Researcher: The target is the phosphatase NudJ from Gammaproteobacteria.

Target sequence: MSRNRLHLTVAAVVYYQGRFLLVQERDKLSGREVLNQPAGHMEEDEDLLSAVCREVYEETGLTLLPTAWLGLSQLKASNGHTYVRVNFLFEPDSLPPAFRPQDPDILALHWLSRNELLAQKLPPRSQLVLDAIDLCLAGTRLPLSLIQPLC

Starting minibinder: KKVKIGDELKSLEEVFEFLLKDEKDKEEVLKKIKEFIAELKSEEGNAYLKKIAKKLGADPKNIKFVDKNGRKYSFGKSTFIFFLHVYADALQ

This is the structural model for those sequences.
């Protein structure tokens, strides 16, 4: 018997001059390679801001800070689980030079426009990848102060 | 008995300046940062974090970190490790 499971995740929309940072990752369950923003689960005793910065560092080696919050998105995945995704915007001033993933499932980094992403042979991990990009392109910029630190 | 109300805010820049004040040069600072990160990742990382809070003159339950932009973070290993990486990158 399977119980519904709820997952709280964070994702980083890293935007530079019309292009977005996508990680090429191997999905452990399916073995498929997909394109995603740097993303992952919030850990216990962790702030949401710390979680997204950690995921960016672990998956790309970059030490970036977010500039805005893009809001929440939600997905009922094919495994029956519900994912709530907290989307953050990162706006580096220059193209970051380092690529040092700490996670062996991260195979490559790509800087892609929305159109270039849609032209890729590898699919986005989910609709949430495109939705987060579209929030950024629509000009959504929520203040980070709306997200208070863990008490 | 003293009751704490609200959070004690510590500037991340001031925290690292204090913790690294005795290192002679950039190379020794970077070495010390690696040592801090290793300790925080160890089984004793939570105890080590509490020790840092005591050095800062603060109760670990009430302290928050604040970055240069005024953003607040909980007093936790993940936060401390990430900002140690930020500090190390700024030195290089």

All structures and binding effects discussed here are computed predictions, not laboratory measurements.

The first edit is T79S, in the binder's fourth helix, where threonine hydrogen-bonds to target S50. What happens?

Modeller: The modelled interface improves, and this mutant becomes the parent, the design that further edits build on. Serine only grazes S50, while binder R71 gains packing and a backbone hydrogen bond at target T67. Removing the methyl group may let the binder settle differently.

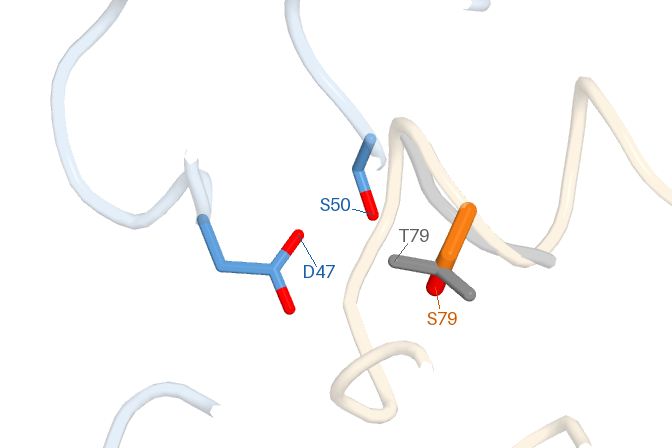
T79S beside target D47 and S50, with the old side chain gray, the new one orange and target residues blue. In every panel, a dashed line is a polar contact in that particular model; the discussion ignores those that don't recur across predictions.

Researcher: In the same helix, F82 rests against target C53, T63 and L65. What does F82P do?

Modeller: The modelled interface deteriorates sharply, so the parent stays. No reliable binding arrangement emerges. Proline removes the aromatic ring and a backbone NH, probably disturbing both the packing and the helix.

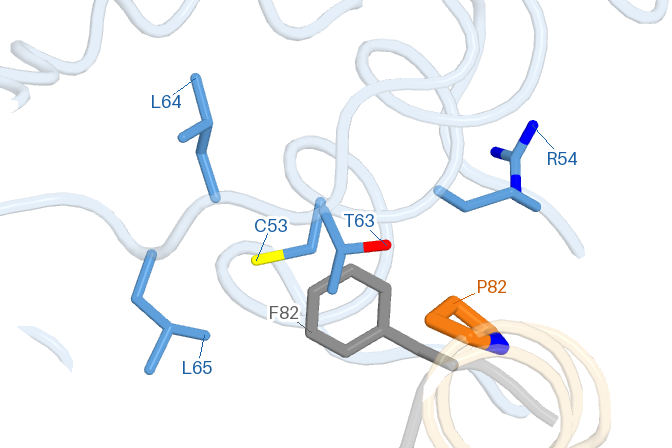
F82P with target C53, R54, T63, L64 and L65.

Researcher: Binder K1, in the terminal loop, just brushes target L65. How about K1R?

Modeller: The modelled interface is essentially unchanged, and lysine stays. Arginine finds no lasting contact. Binder D67 gains packing on L65, while R71 lets go of target T67. Exchanging positive side chains seems to offer little beside a leucine.

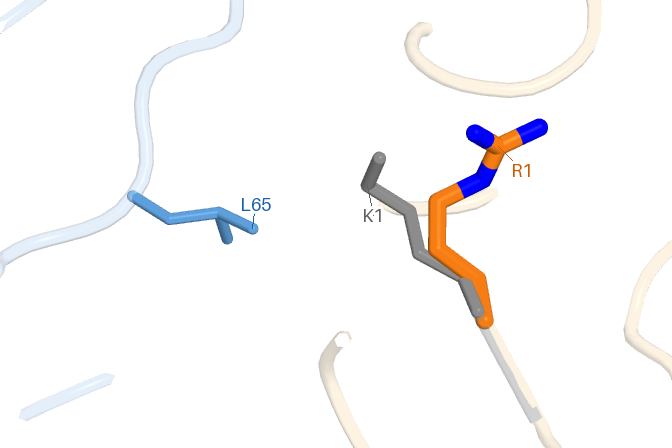
K1R near target L65.

Researcher: What if F82V replaces the ring lying against target C53, T63 and L65?

Modeller: That makes the modelled interface deteriorate. Valine reaches only C53, and binder H85 loses its hydrogen bond to target Y57. It is probably too short to span this patch, and its branching suits helices poorly.

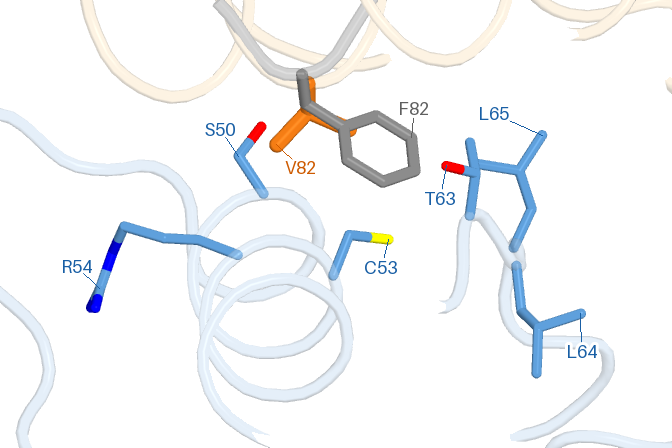
F82V with target residues including C53, T63 and L65.

Researcher: And F82L, at that same patch?

Modeller: The modelled interface holds about level, and the parent keeps phenylalanine. Leucine covers target C53 and L65. Binder H85 packs against target T63 but loses its bond to Y57, and binder R71 trades target T67 for L49 and the I147 backbone. Leucine apparently supplies enough hydrophobic bulk.

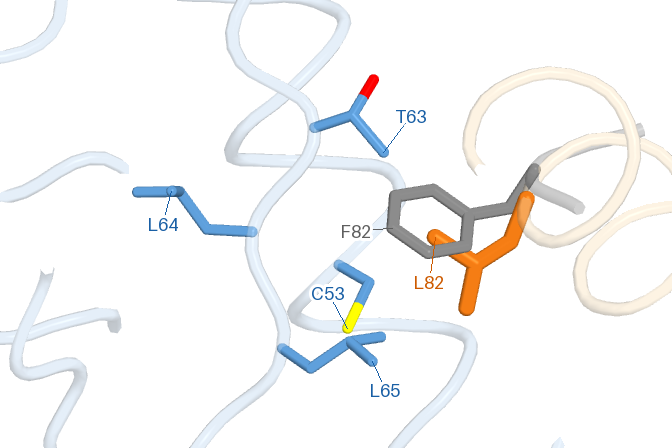
F82L with target C53, T63, L64 and L65.

Researcher: K61 sits in a binder loop without a persistent target contact. What comes of reversing its charge with K61E?

Modeller: The modelled interface deteriorates, and the edit is dropped. Glutamate has no stable partner either, and binder R71 loses target T67. That loss also occurs in mutants that hold level, so the contacts don't explain this result.

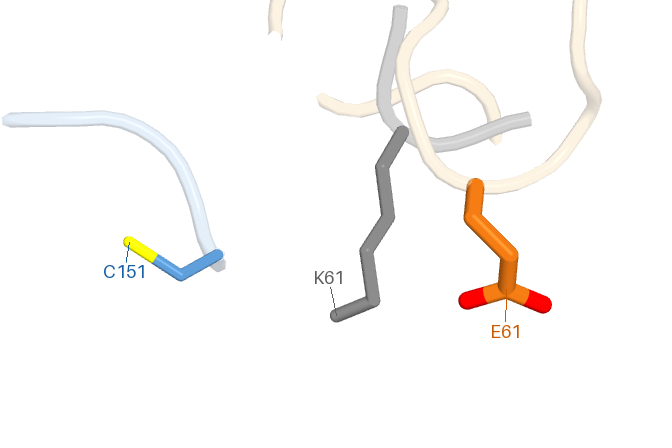
K61E with target C151.

Researcher: What about K1M, where the lysine only skims target L65?

Modeller: Here the modelled interface improves, so the parent now carries T79S and K1M. Methionine packs against L65, as does binder D67. A flexible, nonpolar side chain likely suits that leucine better than a charged one.

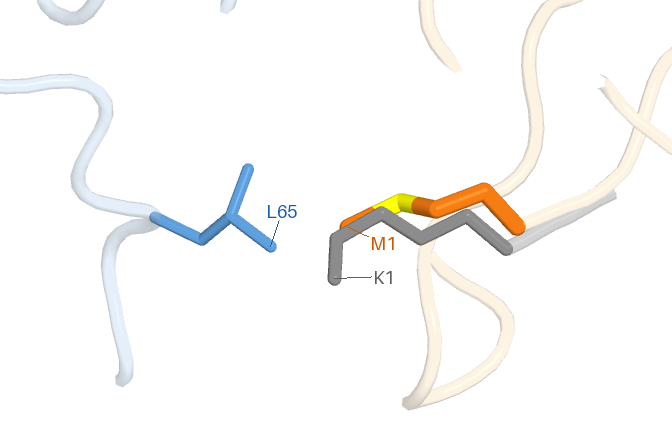
K1M near target L65.

Researcher: With M1 now against target L65, how does M1E fare?

Modeller: The modelled interface deteriorates, and methionine stays. Glutamate hardly reaches L65. Neither charge packs well here, which suggests that nonpolar contact is what counts.

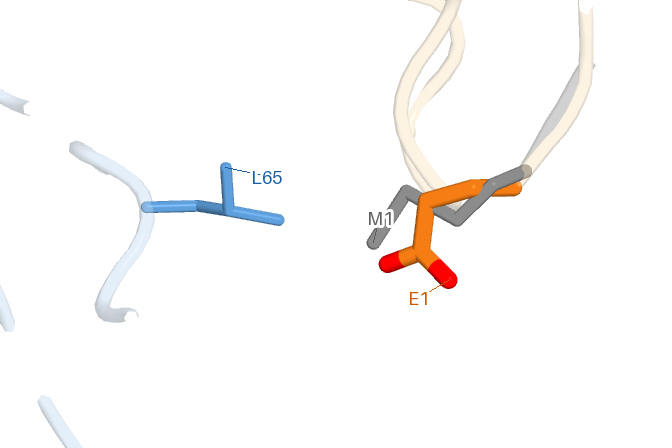
M1E near target L65.

Researcher: H85, in the binder's fourth helix, both packs against and hydrogen-bonds to target Y57. What follows from H85K?

Modeller: A large deterioration of the modelled interface. Lysine keeps the packing without the hydrogen bond. Binder K68 picks up target L65, while binder S74 loses packing on target D47. A flexible, charged chain may be a poor substitute for a compact ring beside tyrosine.

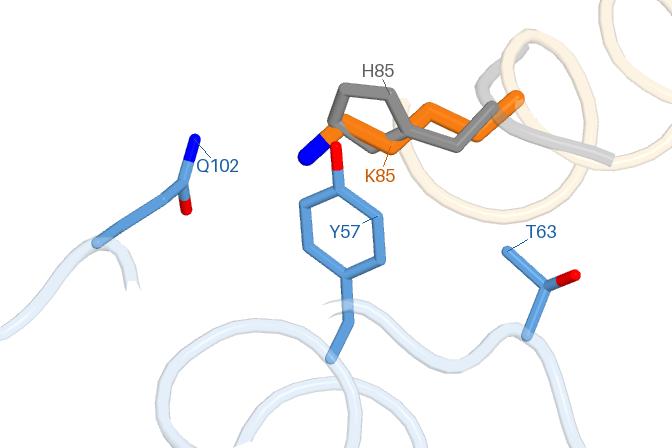
H85K with target Y57, T63 and Q102.

Researcher: S74, on the binder's fourth strand, nestles against target D47, hydrogen-bonding to it and to the L150 backbone. What does S74Y give?

Modeller: The modelled interface deteriorates. Tyrosine spreads over target D45, E46, D47 and L150, but of those hydrogen bonds only the backbone one to D47 survives. Binder F83 gains target L65, and binder K64 loses target P149. The added surface probably cannot repay the loss of serine's close polar contacts.

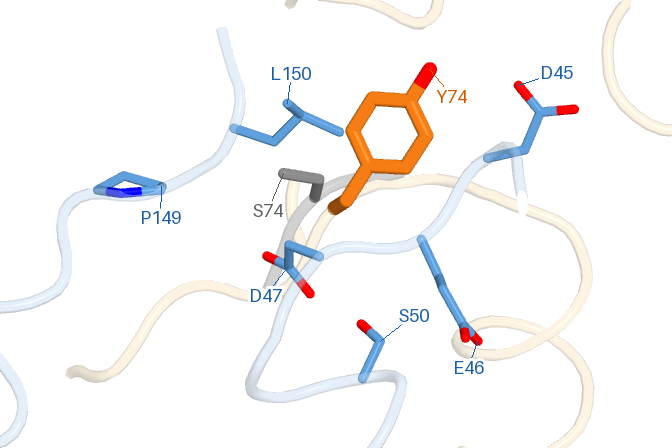
S74Y with target D45, E46, D47, S50, P149 and L150.

Researcher: H85W puts a different ring where histidine meets target Y57. How does it compare with the parent?

Modeller: The modelled interface deteriorates severely. Yet tryptophan keeps both packing and hydrogen bonding with Y57, binder R71 bonds to the target's P66 backbone, and binder D89 forms a salt bridge with target R100. These contacts don't account for the drop, though the ring may simply be too large.

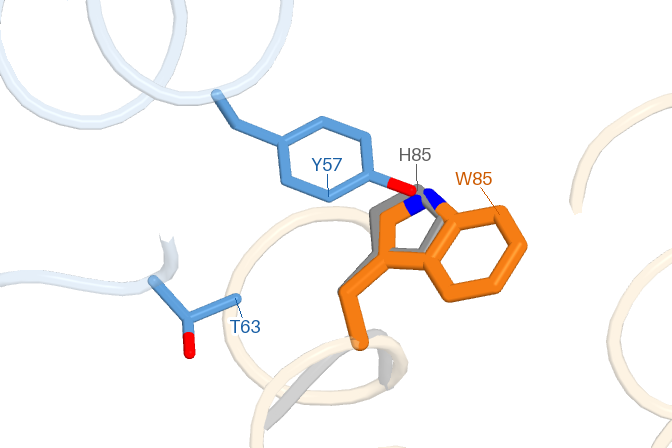
H85W with target Y57 and T63.

Researcher: F82 still lies on target C53, T63 and L65. What does F82P do now that the parent has M1?

Modeller: Again the modelled interface deteriorates steeply, and the binder cannot be placed with confidence. Methionine's contact presumably cannot offset a disrupted helix.

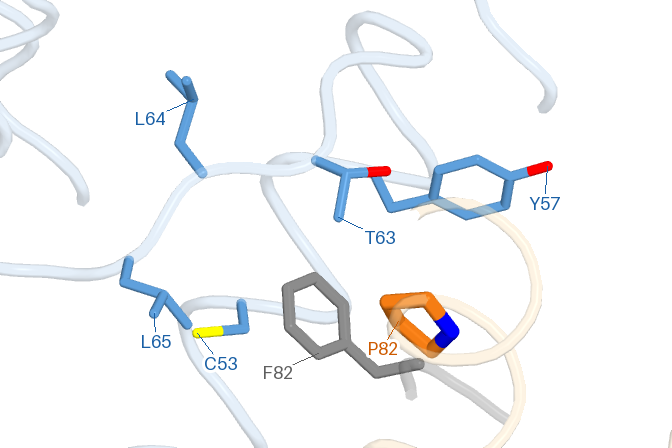
F82P with target C53, Y57, T63, L64 and L65.

Researcher: Y73, on the binder's fourth strand, leans on target L49. What about Y73L?

Modeller: This mutant's modelled interface deteriorates greatly. The binder adopts a different pose, with the leucine against target L65. The aromatic ring may help set the binder's orientation, although one substitution cannot separate the roles of ring and hydroxyl.

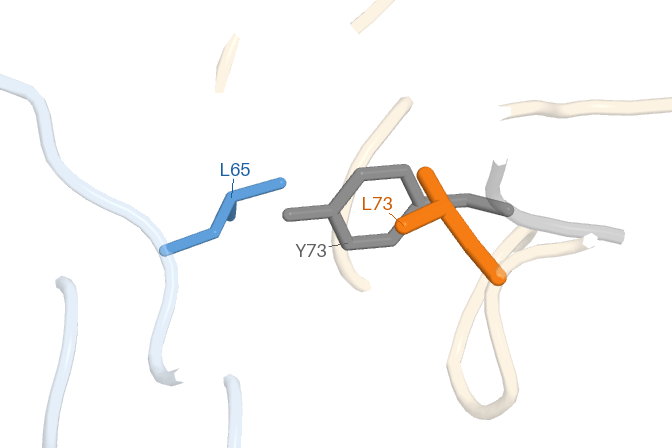
Y73L near target L65, with the old binder laid onto the new pose.

Researcher: And F82W, enlarging the ring that meets target C53, T63 and L65?

Modeller: The modelled interface deteriorates. Tryptophan keeps those partners and hydrogen-bonds to the C53 backbone, while binder K68 and Y73 gain target L65 and S50, respectively. However, binder M1, K64 and S74 lose their respective packing on target L65, P149 and D47. The extra bulk may unsettle the fit elsewhere.

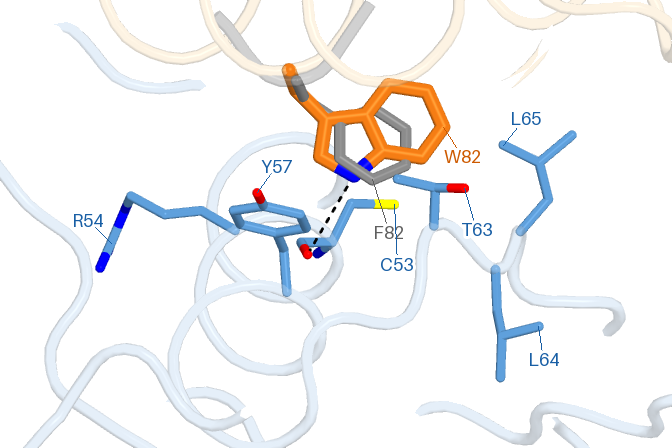
F82W with target residues including C53, Y57, T63 and L65.

Researcher: Binder R71, on the fourth strand, lies against target L144. What is the effect of R71D?

Modeller: The modelled interface deteriorates drastically, leaving no dependable pose to inspect. A negative charge may be poorly tolerated near that leucine and the neighbouring backbone carbonyls.

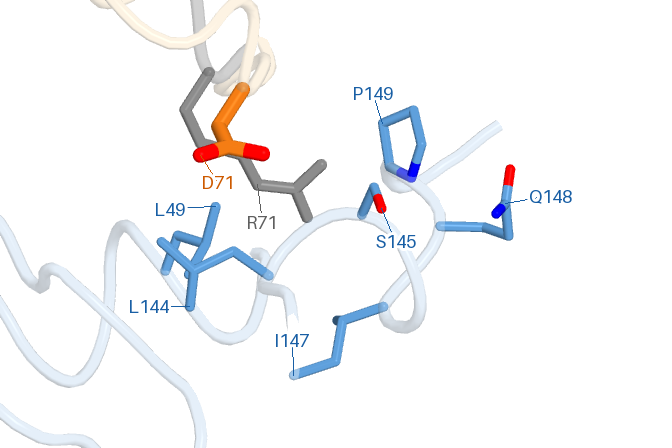
R71D with target residues including L49, L144 and I147.

Researcher: What if H85Q replaces the histidine that packs and bonds with target Y57?

Modeller: The modelled interface deteriorates, though less than with lysine or tryptophan, and histidine stays. Glutamine retains the packing but not the hydrogen bond, and binder S74 loses packing on target D47. Since tryptophan keeps that bond and fares worse, histidine's size and shape probably matter beyond the bond itself.

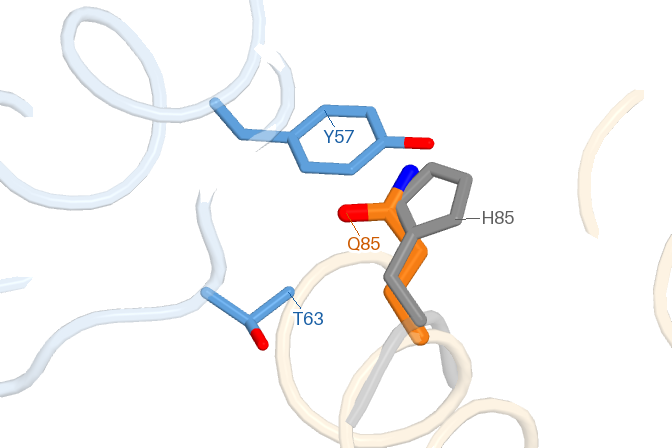
H85Q with target Y57 and T63.

Researcher: How does R71N fare, replacing the arginine against target L144?

Modeller: The modelled interface improves, and this mutant becomes the parent. Asparagine keeps the L144 contact and hydrogen-bonds to the target's P66 backbone, while binder K68 gains packing on target L65. Asparagine resembles aspartate in size but is neutral and can donate a hydrogen bond, which may explain their opposite outcomes.

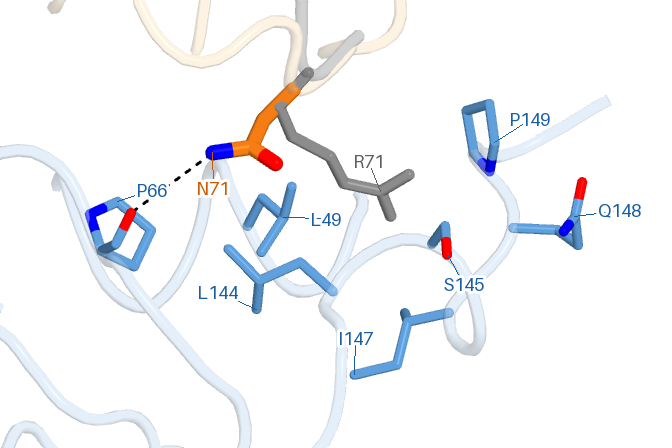
R71N with target residues including L49, P66 and L144.

Researcher: Which design is best overall?

Modeller: The one carrying K1M, R71N and T79S. Its modelled interface improves greatly over the start and is predicted with confidence.

Final sequence: MKVKIGDELKSLEEVFEFLLKDEKDKEEVLKKIKEFIAELKSEEGNAYLKKIAKKLGADPKNIKFVDKNGNKYSFGKSSFIFFLHVYADALQ

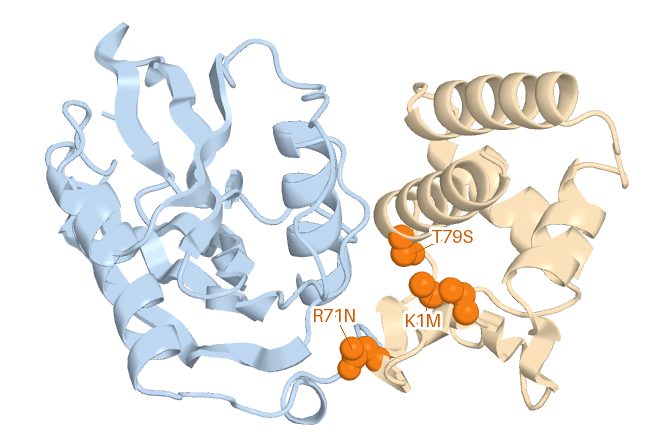
The final complex, with the target pale blue, the binder pale orange and side chains that differ from the start as orange spheres.

Researcher: What does this target want from a binder?

Modeller: On the binder's helix, the predictions favor phenylalanine or leucine at 82 against target C53 and L65, histidine at 85 against target Y57, and serine over threonine at 79. Binder S78 meets target E46, and V86 and D89 meet target T63, though no edit tests them.

On the strand, they favor neutral asparagine at 71 by target P66 and L144, tyrosine at 73 over target L49, and a small, hydrogen-bonding serine at 74 by target D47 and L150. Nonpolar methionine at binder position 1 suits target L65.

They most strongly disfavor binder proline at 82, aspartate at 71, leucine at 73, and lysine or tryptophan at 85. They also count against valine or tryptophan at 82, tyrosine at 74, glutamine at 85, and glutamate at 1 or 61. Predicted binding appears to depend more on side chains of fitting size and polarity than on added contacts.